Client: One lysine catches my eye on this target, Tol-pal system protein YbgF from Mesorhizobium: a positive charge at the edge of a patch rich in leucine. I have a nanobody modelled against that patch.
Target sequence: MVAALPATDDPEELYRNSYQFILSGDYGTAEQGFRDHIARFPKDAKTADAHYWLGESLLGQQKYRDAAETFLAASKDYPKAKKAPDMLLKLGVSLVGLNQRDVACATFGEIGKRYPNVSGTLKERVKQERALAAC
Starting nanobody: QVQLQESGGGLVQAGGSLRLSCAASGSLGIGSILGWYRQAPGKEREQVAGILNDLITYYADSVKGRFTISRDNDTVYLQMNSLKPEDTAVYYCAARVYESPYSRESTIYWGQGTQVTVSS

Structure prediction before any mutation:
């Protein structure tokens, strides 16, 4: 299905519509929507999350370089966001996709140092990703 | 096309310190990995340290706790403390750059190298 995002000036509607394309696996359309949200609404309350979903859209398309750059920038710009530990986790996953095991392993280790109180669920995800990367 | 120029090598006594610098020019991109490699006579080139942007650093086990990599804009540094004769090598600055959003393929750009000699 070739999908196009409906035109809108409402940041919440744009975010919601873009997120629907994440759920459907249309990562190309999701990418367009989250880039548009970021460019047009940089001060919106959901902008940190929009950067995260942009990275997920790129990762879902196996655009590992662009995903890594997106998660890296998001981690630096939004270190206190609720999704900040997830941004580092996905940075590590993107680096595995780039065949950069050593820096991916360092990235996974950094999560515990910077975010020692993350959920048990995220700790388990980090453990799984470290095992898959042979860290 | 990235150009790298190292400086700061030399002769130092064991236990001493040196600081290597590498000036990078050209388009690196935010996701490029900069680092230092070394090659001792008769040995293969090995990675010593790497830095992703200014956020993630990693080190070979043989230098952990003694060497620190850092980056200031387009210059990357390697602070080498508690030097040992085994650290004697030519040290190379390197940049790993990814050209395609999809490709795992990368180009490694190398500096010319700077000699570090650690005497007893």
């Amino acid at each position: 299905m070739v999908a196009a995002l409906p035109a809108t000036d409402d940041p919440e509607e744009l975010y919601r519509n873009s997120y629907q394309f994440i759920l459907s696996g249309d990562y190309g359309t999701a990418e367009q929507g989250f880039r548009d949200h970021i460019a047009r609404f940089p001060k919106d309350a959901k902008t940190a999350d929009a950067h995260y979903w942009l990275g997920e859209s790129l990762l879902g398309q196996q655009k590992y370089r662009d995903a890594a750059e997106t998660f890296l920038a998001a981690s630096k710009d939004y270190p206190k966001a609720k999704k900040a530990p997830d941004m580092l986790l996905k940075l590590g996953v993107s680096l595995v996709g780039l065949n950069q095991r050593d820096v991916a392993c360092a990235t996974f280790g950094e999560i515990g140092k910077r975010y020692p109180n993350v959920s048990g669920t995220l700790k388990e995800r980090v453990k799984q990703e470290r095992a898959l990367a042979a860290c | 096309q990235v150009q790298l120029q190292e400086s700061g090598g030399g002769l130092v006594q064991a236990g001493g310190s040196l600081r290597l610098s590498c000036a990078a020019s050209g388009s690196l991109g935010i996701g490029s990995i900069l680092g230092w490699y070394r090659q001792a006579p008769g040995k293969e080139r090995e990675q010593v340290a790497g830095i992703l942007n200014d956020l993630i650093t990693y080190y070979a086990d043989s230098v952990k706790g003694r060497f620190t990599i850092s980056r200031d804009n387009d210059t990357v540094y390697l602070q080498m403390n508690s030097l040992k004769p085994e650290d004697t090598a030519v040290y190379y600055c390197a940049a790993r750059v990814y050209e395609s959003p999809y490709s795992r393929e990368s180009t490694i750009y190398w500096g010319q190298g700077t000699q570090v000699t650690v005497s007893s």
What does the binder do there?

Consultant: The lysine is K76 of the target, and the binder's D54, in CDR2, forms a salt bridge with it. Around that pair, the binder's L52, L55 and I56 cover target residues such as L72, L91, V103 and A106, while CDR3 reaches R65, L98 and Q100. Residues are numbered sequentially along each chain, not by an antibody scheme. Structures and outcomes alike are computed, so every binding effect here, however plausible, is a prediction and not a measurement.

Client: The first step makes two CDR2 substitutions, L to S at position 52 and I to T at position 56. Do they help or hurt binding?

Consultant: They hurt, and the predicted loss is large, so the working design stays as it is. L52 rests on the target's L72, L91, L95 and V103, and I56 on its V103, A106, T107 and E110. The model finds no reliable placement for the variant, so its new contacts can't be read. Both substitutions put a polar side chain where a greasy one was, which probably suits this patch poorly, but the pair can't be separated.

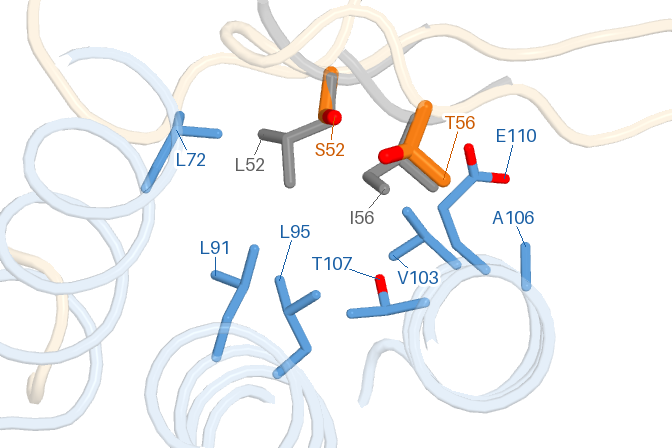
I to T at position 56 and L to S at position 52, laid onto the earlier pose, with old side chains gray, new ones orange, and target residues L72, L91, L95, V103, A106, T107 and E110 blue. Only one of the repeated predictions is pictured each time, with dashes for its possible hydrogen bonds; a bond that most other predictions lack is treated as absent in the text.

Client: Next is CDR1. Could I to L at position 30 give the binder a tighter hold?

Consultant: Yes, a tighter hold is predicted, by a plain margin, and L30 joins the working design. I30 touches the target's E69, L72 and A73, whereas L30 keeps only E69. Next door, the backbone of the binder's G31 gains a hydrogen bond to E69, while the backbone of L55 loses one to the target's R114. Leucine and isoleucine are equally greasy, and this mixed tally doesn't explain the gain.

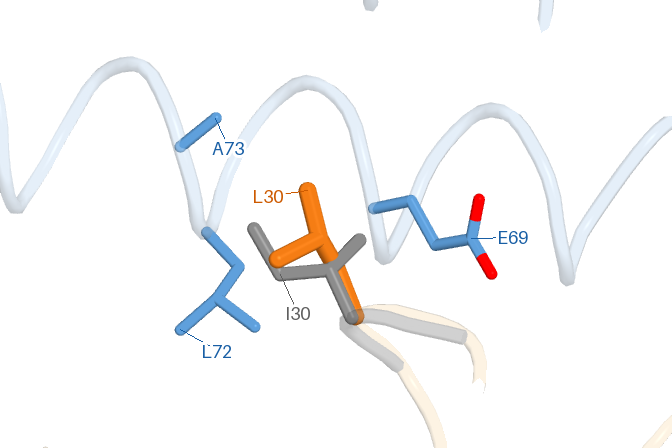
I to L at position 30, with target residues E69, L72 and A73.

Client: What would you expect from I to H at position 33 in CDR1 together with N to R at position 53 in CDR2?

Consultant: Expect much weaker binding; the working design is unchanged. I33 sits against the target's Q100. N53 touches L72 and K76 and hydrogen-bonds to K76. The variant has no dependable modelled pose, so its contacts are unknown. Arginine near the target's K76 would set two positive charges close together, a likely problem, though the histidine may share the blame.

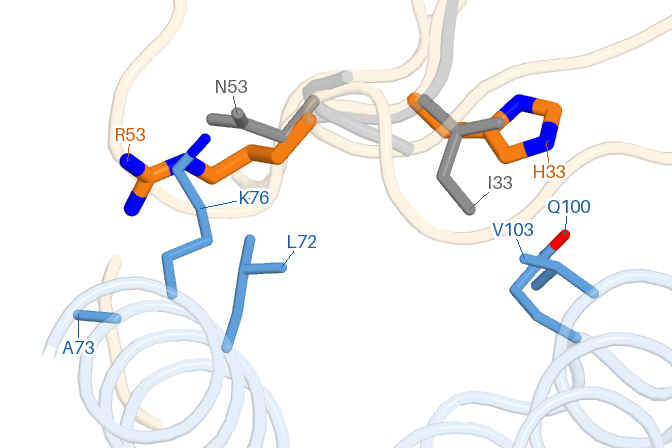
N to R at position 53 and I to H at position 33, laid onto the earlier pose, with target residues L72, A73, K76, Q100 and V103.

Client: Compare the working design with a variant carrying Y to K at position 58, in CDR2. Which is the tighter binder?

Consultant: The working design, by a large predicted margin, so Y58 stays. Y58 lies against the target's D102 and V103. K58 does form a salt bridge with D102, but it gives up V103, and the binder's I56 loses V103 too. A likely reading is that the new charge pair doesn't repay the lost contact between an aromatic ring and a greasy residue.

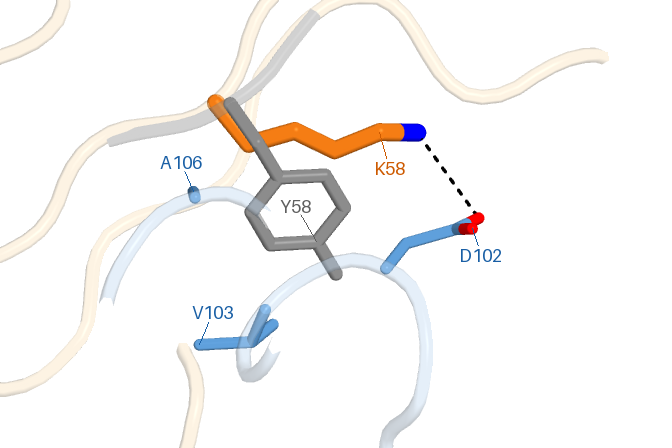
Y to K at position 58, with target residues D102, V103 and A106.

Client: Suppose L to I at position 55 were present, also in CDR2. Would this be a poorer binder?

Consultant: Yes, a much poorer one by prediction, and L55 is kept. L55 touches the target's L72, K76 and R114; I55 holds on to L72 alone. In CDR3, the binder's Y102 also loses a hydrogen bond to the target's K63. The two side chains match in size and greasiness, so the lost contacts fit the direction of the change but hardly account for its scale.

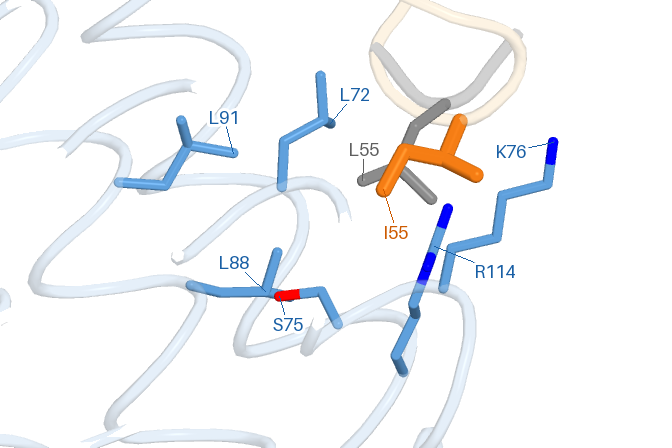
L to I at position 55, with target residues L72, S75, K76, L88, L91 and R114.

Client: The next step pairs G to T at position 31 in CDR1 with L to F at position 55. Help or hurt?

Consultant: They help, with a plain predicted gain, and both enter the working design. F55 keeps the target's L72, K76 and R114, adds S75, L88 and L91, and its backbone hydrogen-bonds to R114. T31 trades the G31 backbone bond to E69 for side-chain contact with A68 and E69. The larger, aromatic F55 plausibly covers more of the leucine patch, but this step alone can't divide the credit.

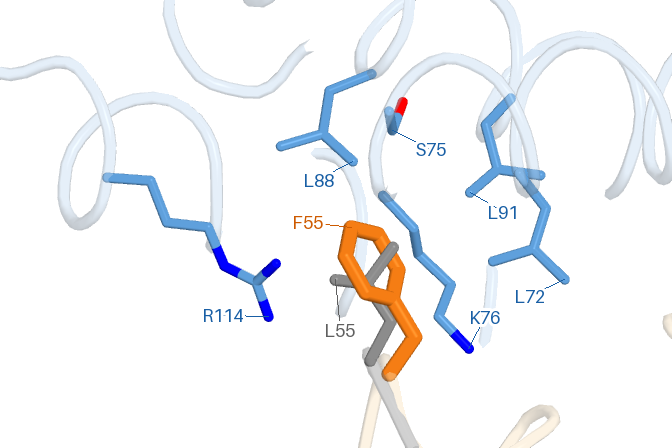
L to F at position 55, with target residues L72, S75, K76, L88, L91 and R114.

Client: Could L to F at position 52 in CDR2, with S to I at position 100 in CDR3, tighten the hold?

Consultant: No, the predicted hold stays similar, and neither substitution is carried forward. L52 touches the target's L91, L95 and V103; F52 keeps all three and adds L72. Position 100 only grazes the target's R65 before and after. Meanwhile the backbone of the binder's P101 loses its bond to the backbone of the target's Y64. One greasy side chain replaces another at position 52, which may be why so little changes.

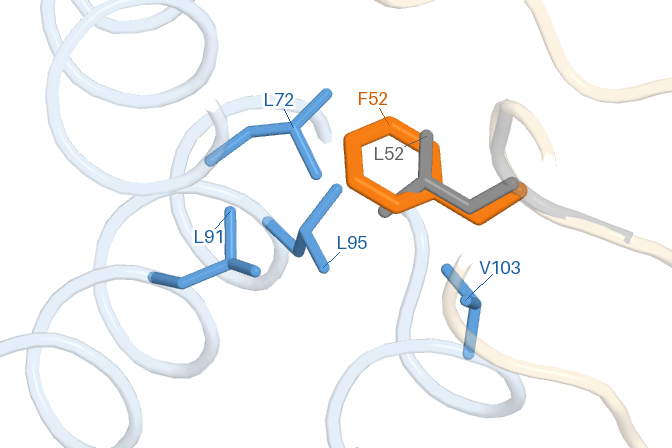
L to F at position 52, with target residues L72, L91, L95 and V103.

Client: What would you expect from L to F at position 30 combined with F to S at position 55?

Consultant: Expect weaker binding, by a plain margin; the working design keeps L30 and F55. F30 touches the target's E69, L72 and A73, where L30 has only E69. S55 keeps the backbone hydrogen bond to R114 but loses every side-chain contact F55 had. Serine is small and polar, so it probably leaves the leucines poorly covered, and whatever F30 adds doesn't make up the difference.

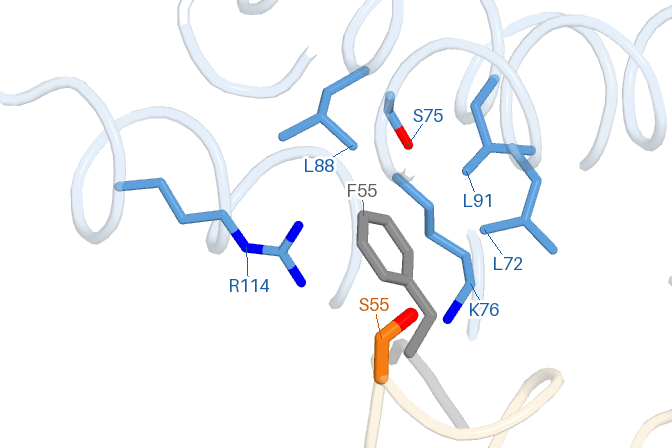
F to S at position 55, with target residues L72, S75, K76, L88, L91 and R114.

Client: Now compare the working design with a variant that has F to G at position 55 and S to P at position 100. Which binds more tightly?

Consultant: The working design, by a large predicted margin, so neither substitution is kept. G55 has no lasting contact with the target, and the binder's L52 lets go of L91 and L95. D54 swaps its salt bridge with the target's K76 for one with R114. P100 gains contact with R65. Glycine has no side chain to cover the patch, which likely matters, though proline's share is unknown.

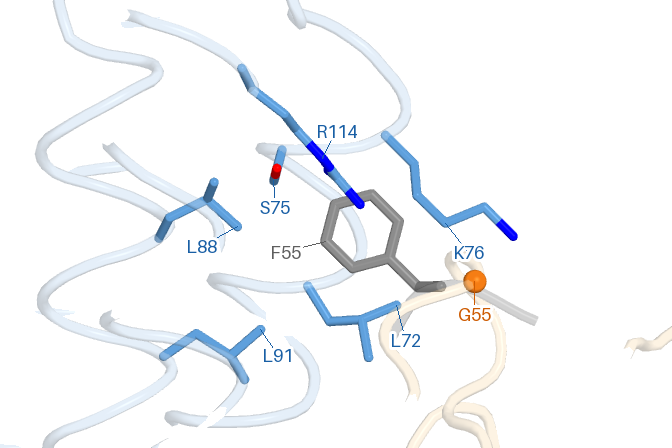
F to G at position 55, with target residues L72, S75, K76, L88, L91 and R114.

Client: Suppose Y to H at position 98 and S to P at position 106 were present, both in CDR3. A poorer binder?

Consultant: No, a better one by a plain predicted margin, and both join the working design. H98 still touches the target's R65, L98 and Q100, and still bonds to the backbone of L98, but loses Y98's hydrogen bond to Q100. The binder's R96 now makes a hydrogen bond to Q100, and Q47, in the framework, makes one to D102. P106 only brushes L98 and Q100. Other contacts are lost, including L30 with E69, so the tally doesn't say which substitution helps, or why.

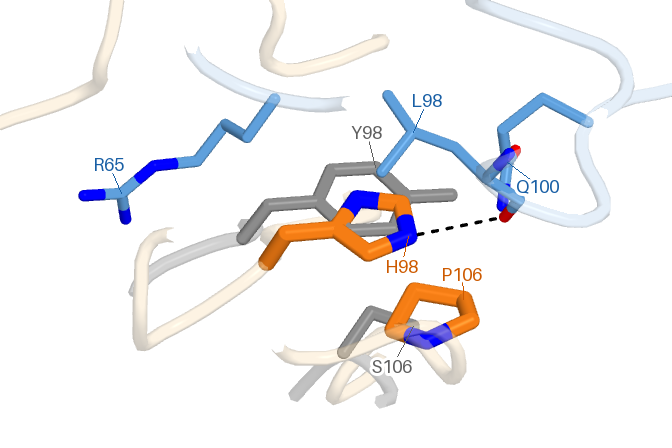
Y to H at position 98 and S to P at position 106, with target residues R65, L98 and Q100.

Client: Back to that lysine. Does D to L at position 54 help or hurt?

Consultant: It hurts, and the predicted loss is large; D54 stays. D54 forms the salt bridge with the target's K76, and L54 has no steady contact with the target at all. Leucine carries no charge to pair with the lysine, which is the likely reason. This substitution came alone, so the drop belongs to it.

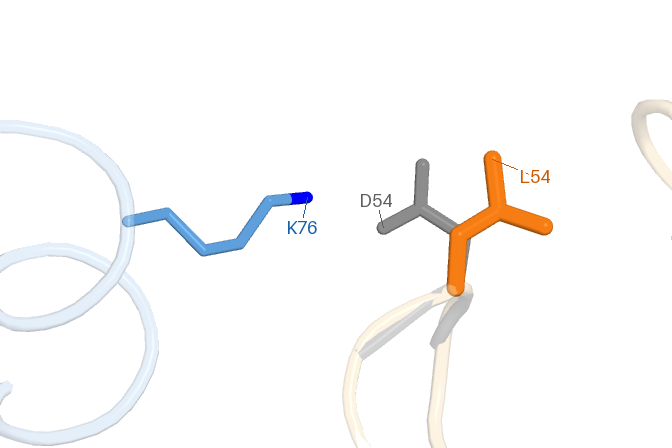
D to L at position 54, with target residue K76.

Client: Could F to S at position 55, this time by itself, give a tighter hold?

Consultant: No, a looser hold is predicted, by a plain margin, and F55 remains. F55 covers the target's L72, S75, K76, L88 and L91 and reaches R114 with both side chain and backbone. S55 merely grazes E110 and R114, and the binder's I56 loses V103. With no partner to confuse matters, the result suggests that a small polar side chain is a poor substitute for the aromatic one here.

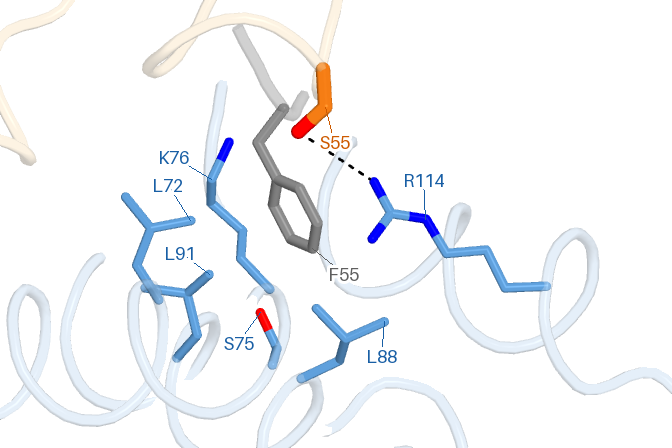
F to S at position 55, made alone, with target residues L72, S75, K76, L88, L91 and R114.

Client: What would you expect from H to I at position 98?

Consultant: Expect roughly unchanged binding; H98 is kept. I98 still touches the target's R65 and L98 but loses Q100, the backbone hydrogen bond to R65 and the side chain's bond to the backbone of L98. Elsewhere, L30 regains E69 and Y58 gains A106. Those new greasy contacts may offset the lost polar ones, though that is only a guess.

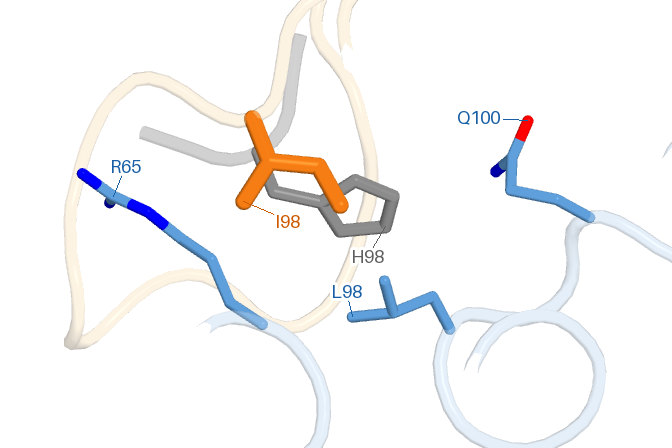
H to I at position 98, with target residues R65, L98 and Q100.

Client: Compare the working design with a variant carrying E to D at position 105, in CDR3. Which binds more tightly?

Consultant: Neither; the predictions treat them as equivalent, and E105 stays. Both side chains hydrogen-bond to the target's N99. Aspartate is shorter but has the same charge, which probably explains the small effect. The binder's Y102 does lose its contact with K63, with no visible penalty.

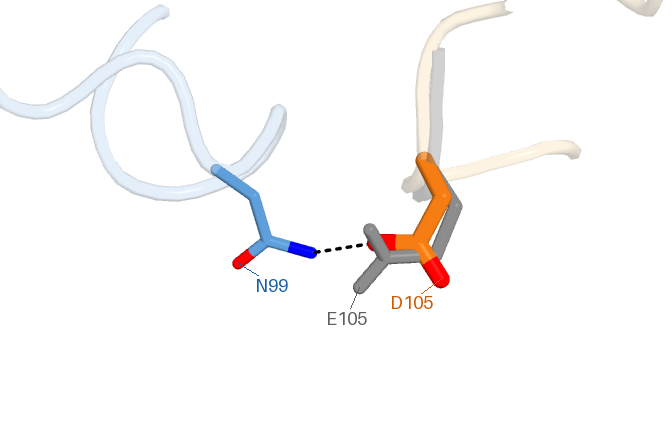
E to D at position 105, with target residue N99.

Client: Suppose I to T at position 56 came with Y to F at position 102 in CDR3. Would the binder be poorer?

Consultant: Yes, much poorer by prediction, and the working design is untouched. I56 lies on the target's V103, A106, T107 and E110, and Y102 on its K63. Again no trustworthy pose emerges, so the replacements' contacts are unknown. Threonine's polarity is a plausible culprit on this greasy stretch, but the pair leaves that unproven.

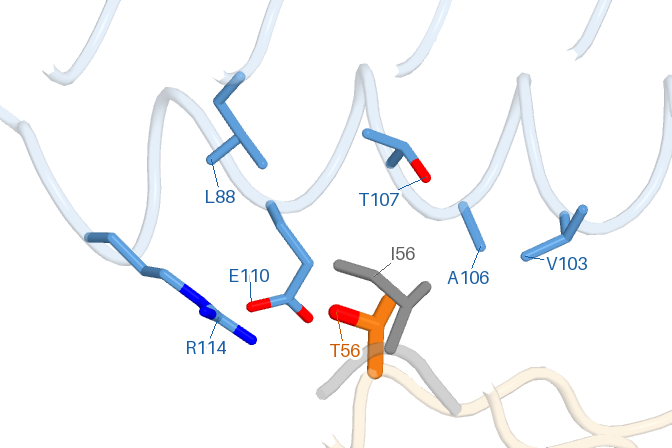
I to T at position 56, laid onto the earlier pose, with target residues L88, V103, A106, T107, E110 and R114.

Client: And Y to W at position 102, alone: help or hurt?

Consultant: Neither, by prediction, so Y102 stays. W102 touches the target's K63 just as Y102 does, and L30 picks up E69 and L72. One aromatic side chain replaces another, which fits the flat result.

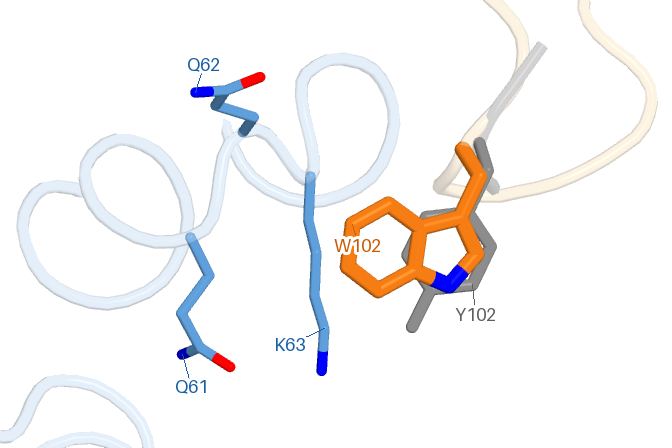
Y to W at position 102, with target residues Q61, Q62 and K63.

Client: Could Y to F at position 58 tighten the hold?

Consultant: No, the predicted hold stays similar, and Y58 is kept. F58 loses the hydrogen bond to the target's D102 but still lies against D102 and V103. The aromatic ring probably matters more here than the hydroxyl.

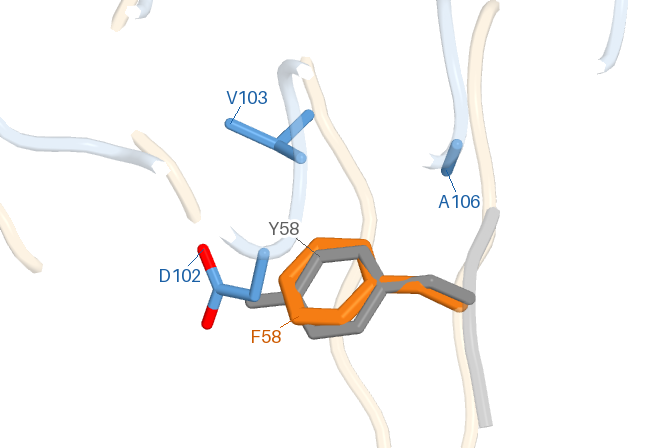
Y to F at position 58, with target residues D102, V103 and A106.

Client: So where does the working design end up?

Consultant: It is the best of the series, with L30, T31, F55, H98 and P106 replacing the starting residues. It is predicted to bind far better than the start, and its modelled interface is confident.
Final nanobody: QVQLQESGGGLVQAGGSLRLSCAASGSLGLTSILGWYRQAPGKEREQVAGILNDFITYYADSVKGRFTISRDNDTVYLQMNSLKPEDTAVYYCAARVHESPYSREPTIYWGQGTQVTVSS

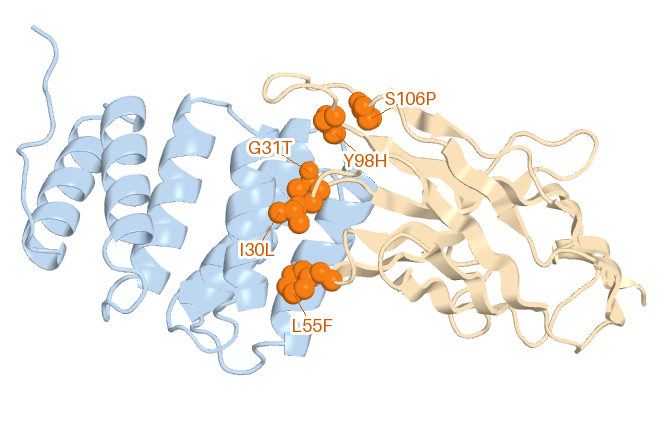
The whole final complex, target pale blue and binder pale orange, with the side chains that differ from the start as orange spheres.

Client: What does this target want from a binder, then?

Consultant: The predictions favor a CDR2 that is greasy where it meets the leucines and acidic where it meets the lysine. At position 55, they favor a large aromatic side chain over L72, L88 and L91 of the target; serine is worse even alone, and isoleucine failed in place of the earlier leucine. At position 54, they favor a negative charge for K76, and leucine loses it at a large cost.

At position 58, an aromatic ring against V103 is favored: phenylalanine matches tyrosine, while lysine falls far behind despite its salt bridge with D102. Position 56 appears to want a greasy side chain near V103 and A106, since threonine goes with a large loss twice, though never alone. Position 52 seems to accept leucine or phenylalanine; serine there is doubtful, having been tried only beside that threonine. Arginine at position 53 is suspect near K76, but it came with histidine at position 33.

CDR3 looks more forgiving. Histidine and isoleucine are level at position 98, tyrosine and tryptophan at 102, and glutamate and aspartate at 105. The gains that came with T31, H98 and P106 arrived in pairs, so their separate worth stays open. Above all, the predictions advise against small or polar side chains over the leucine patch, and against giving up the charge that meets K76.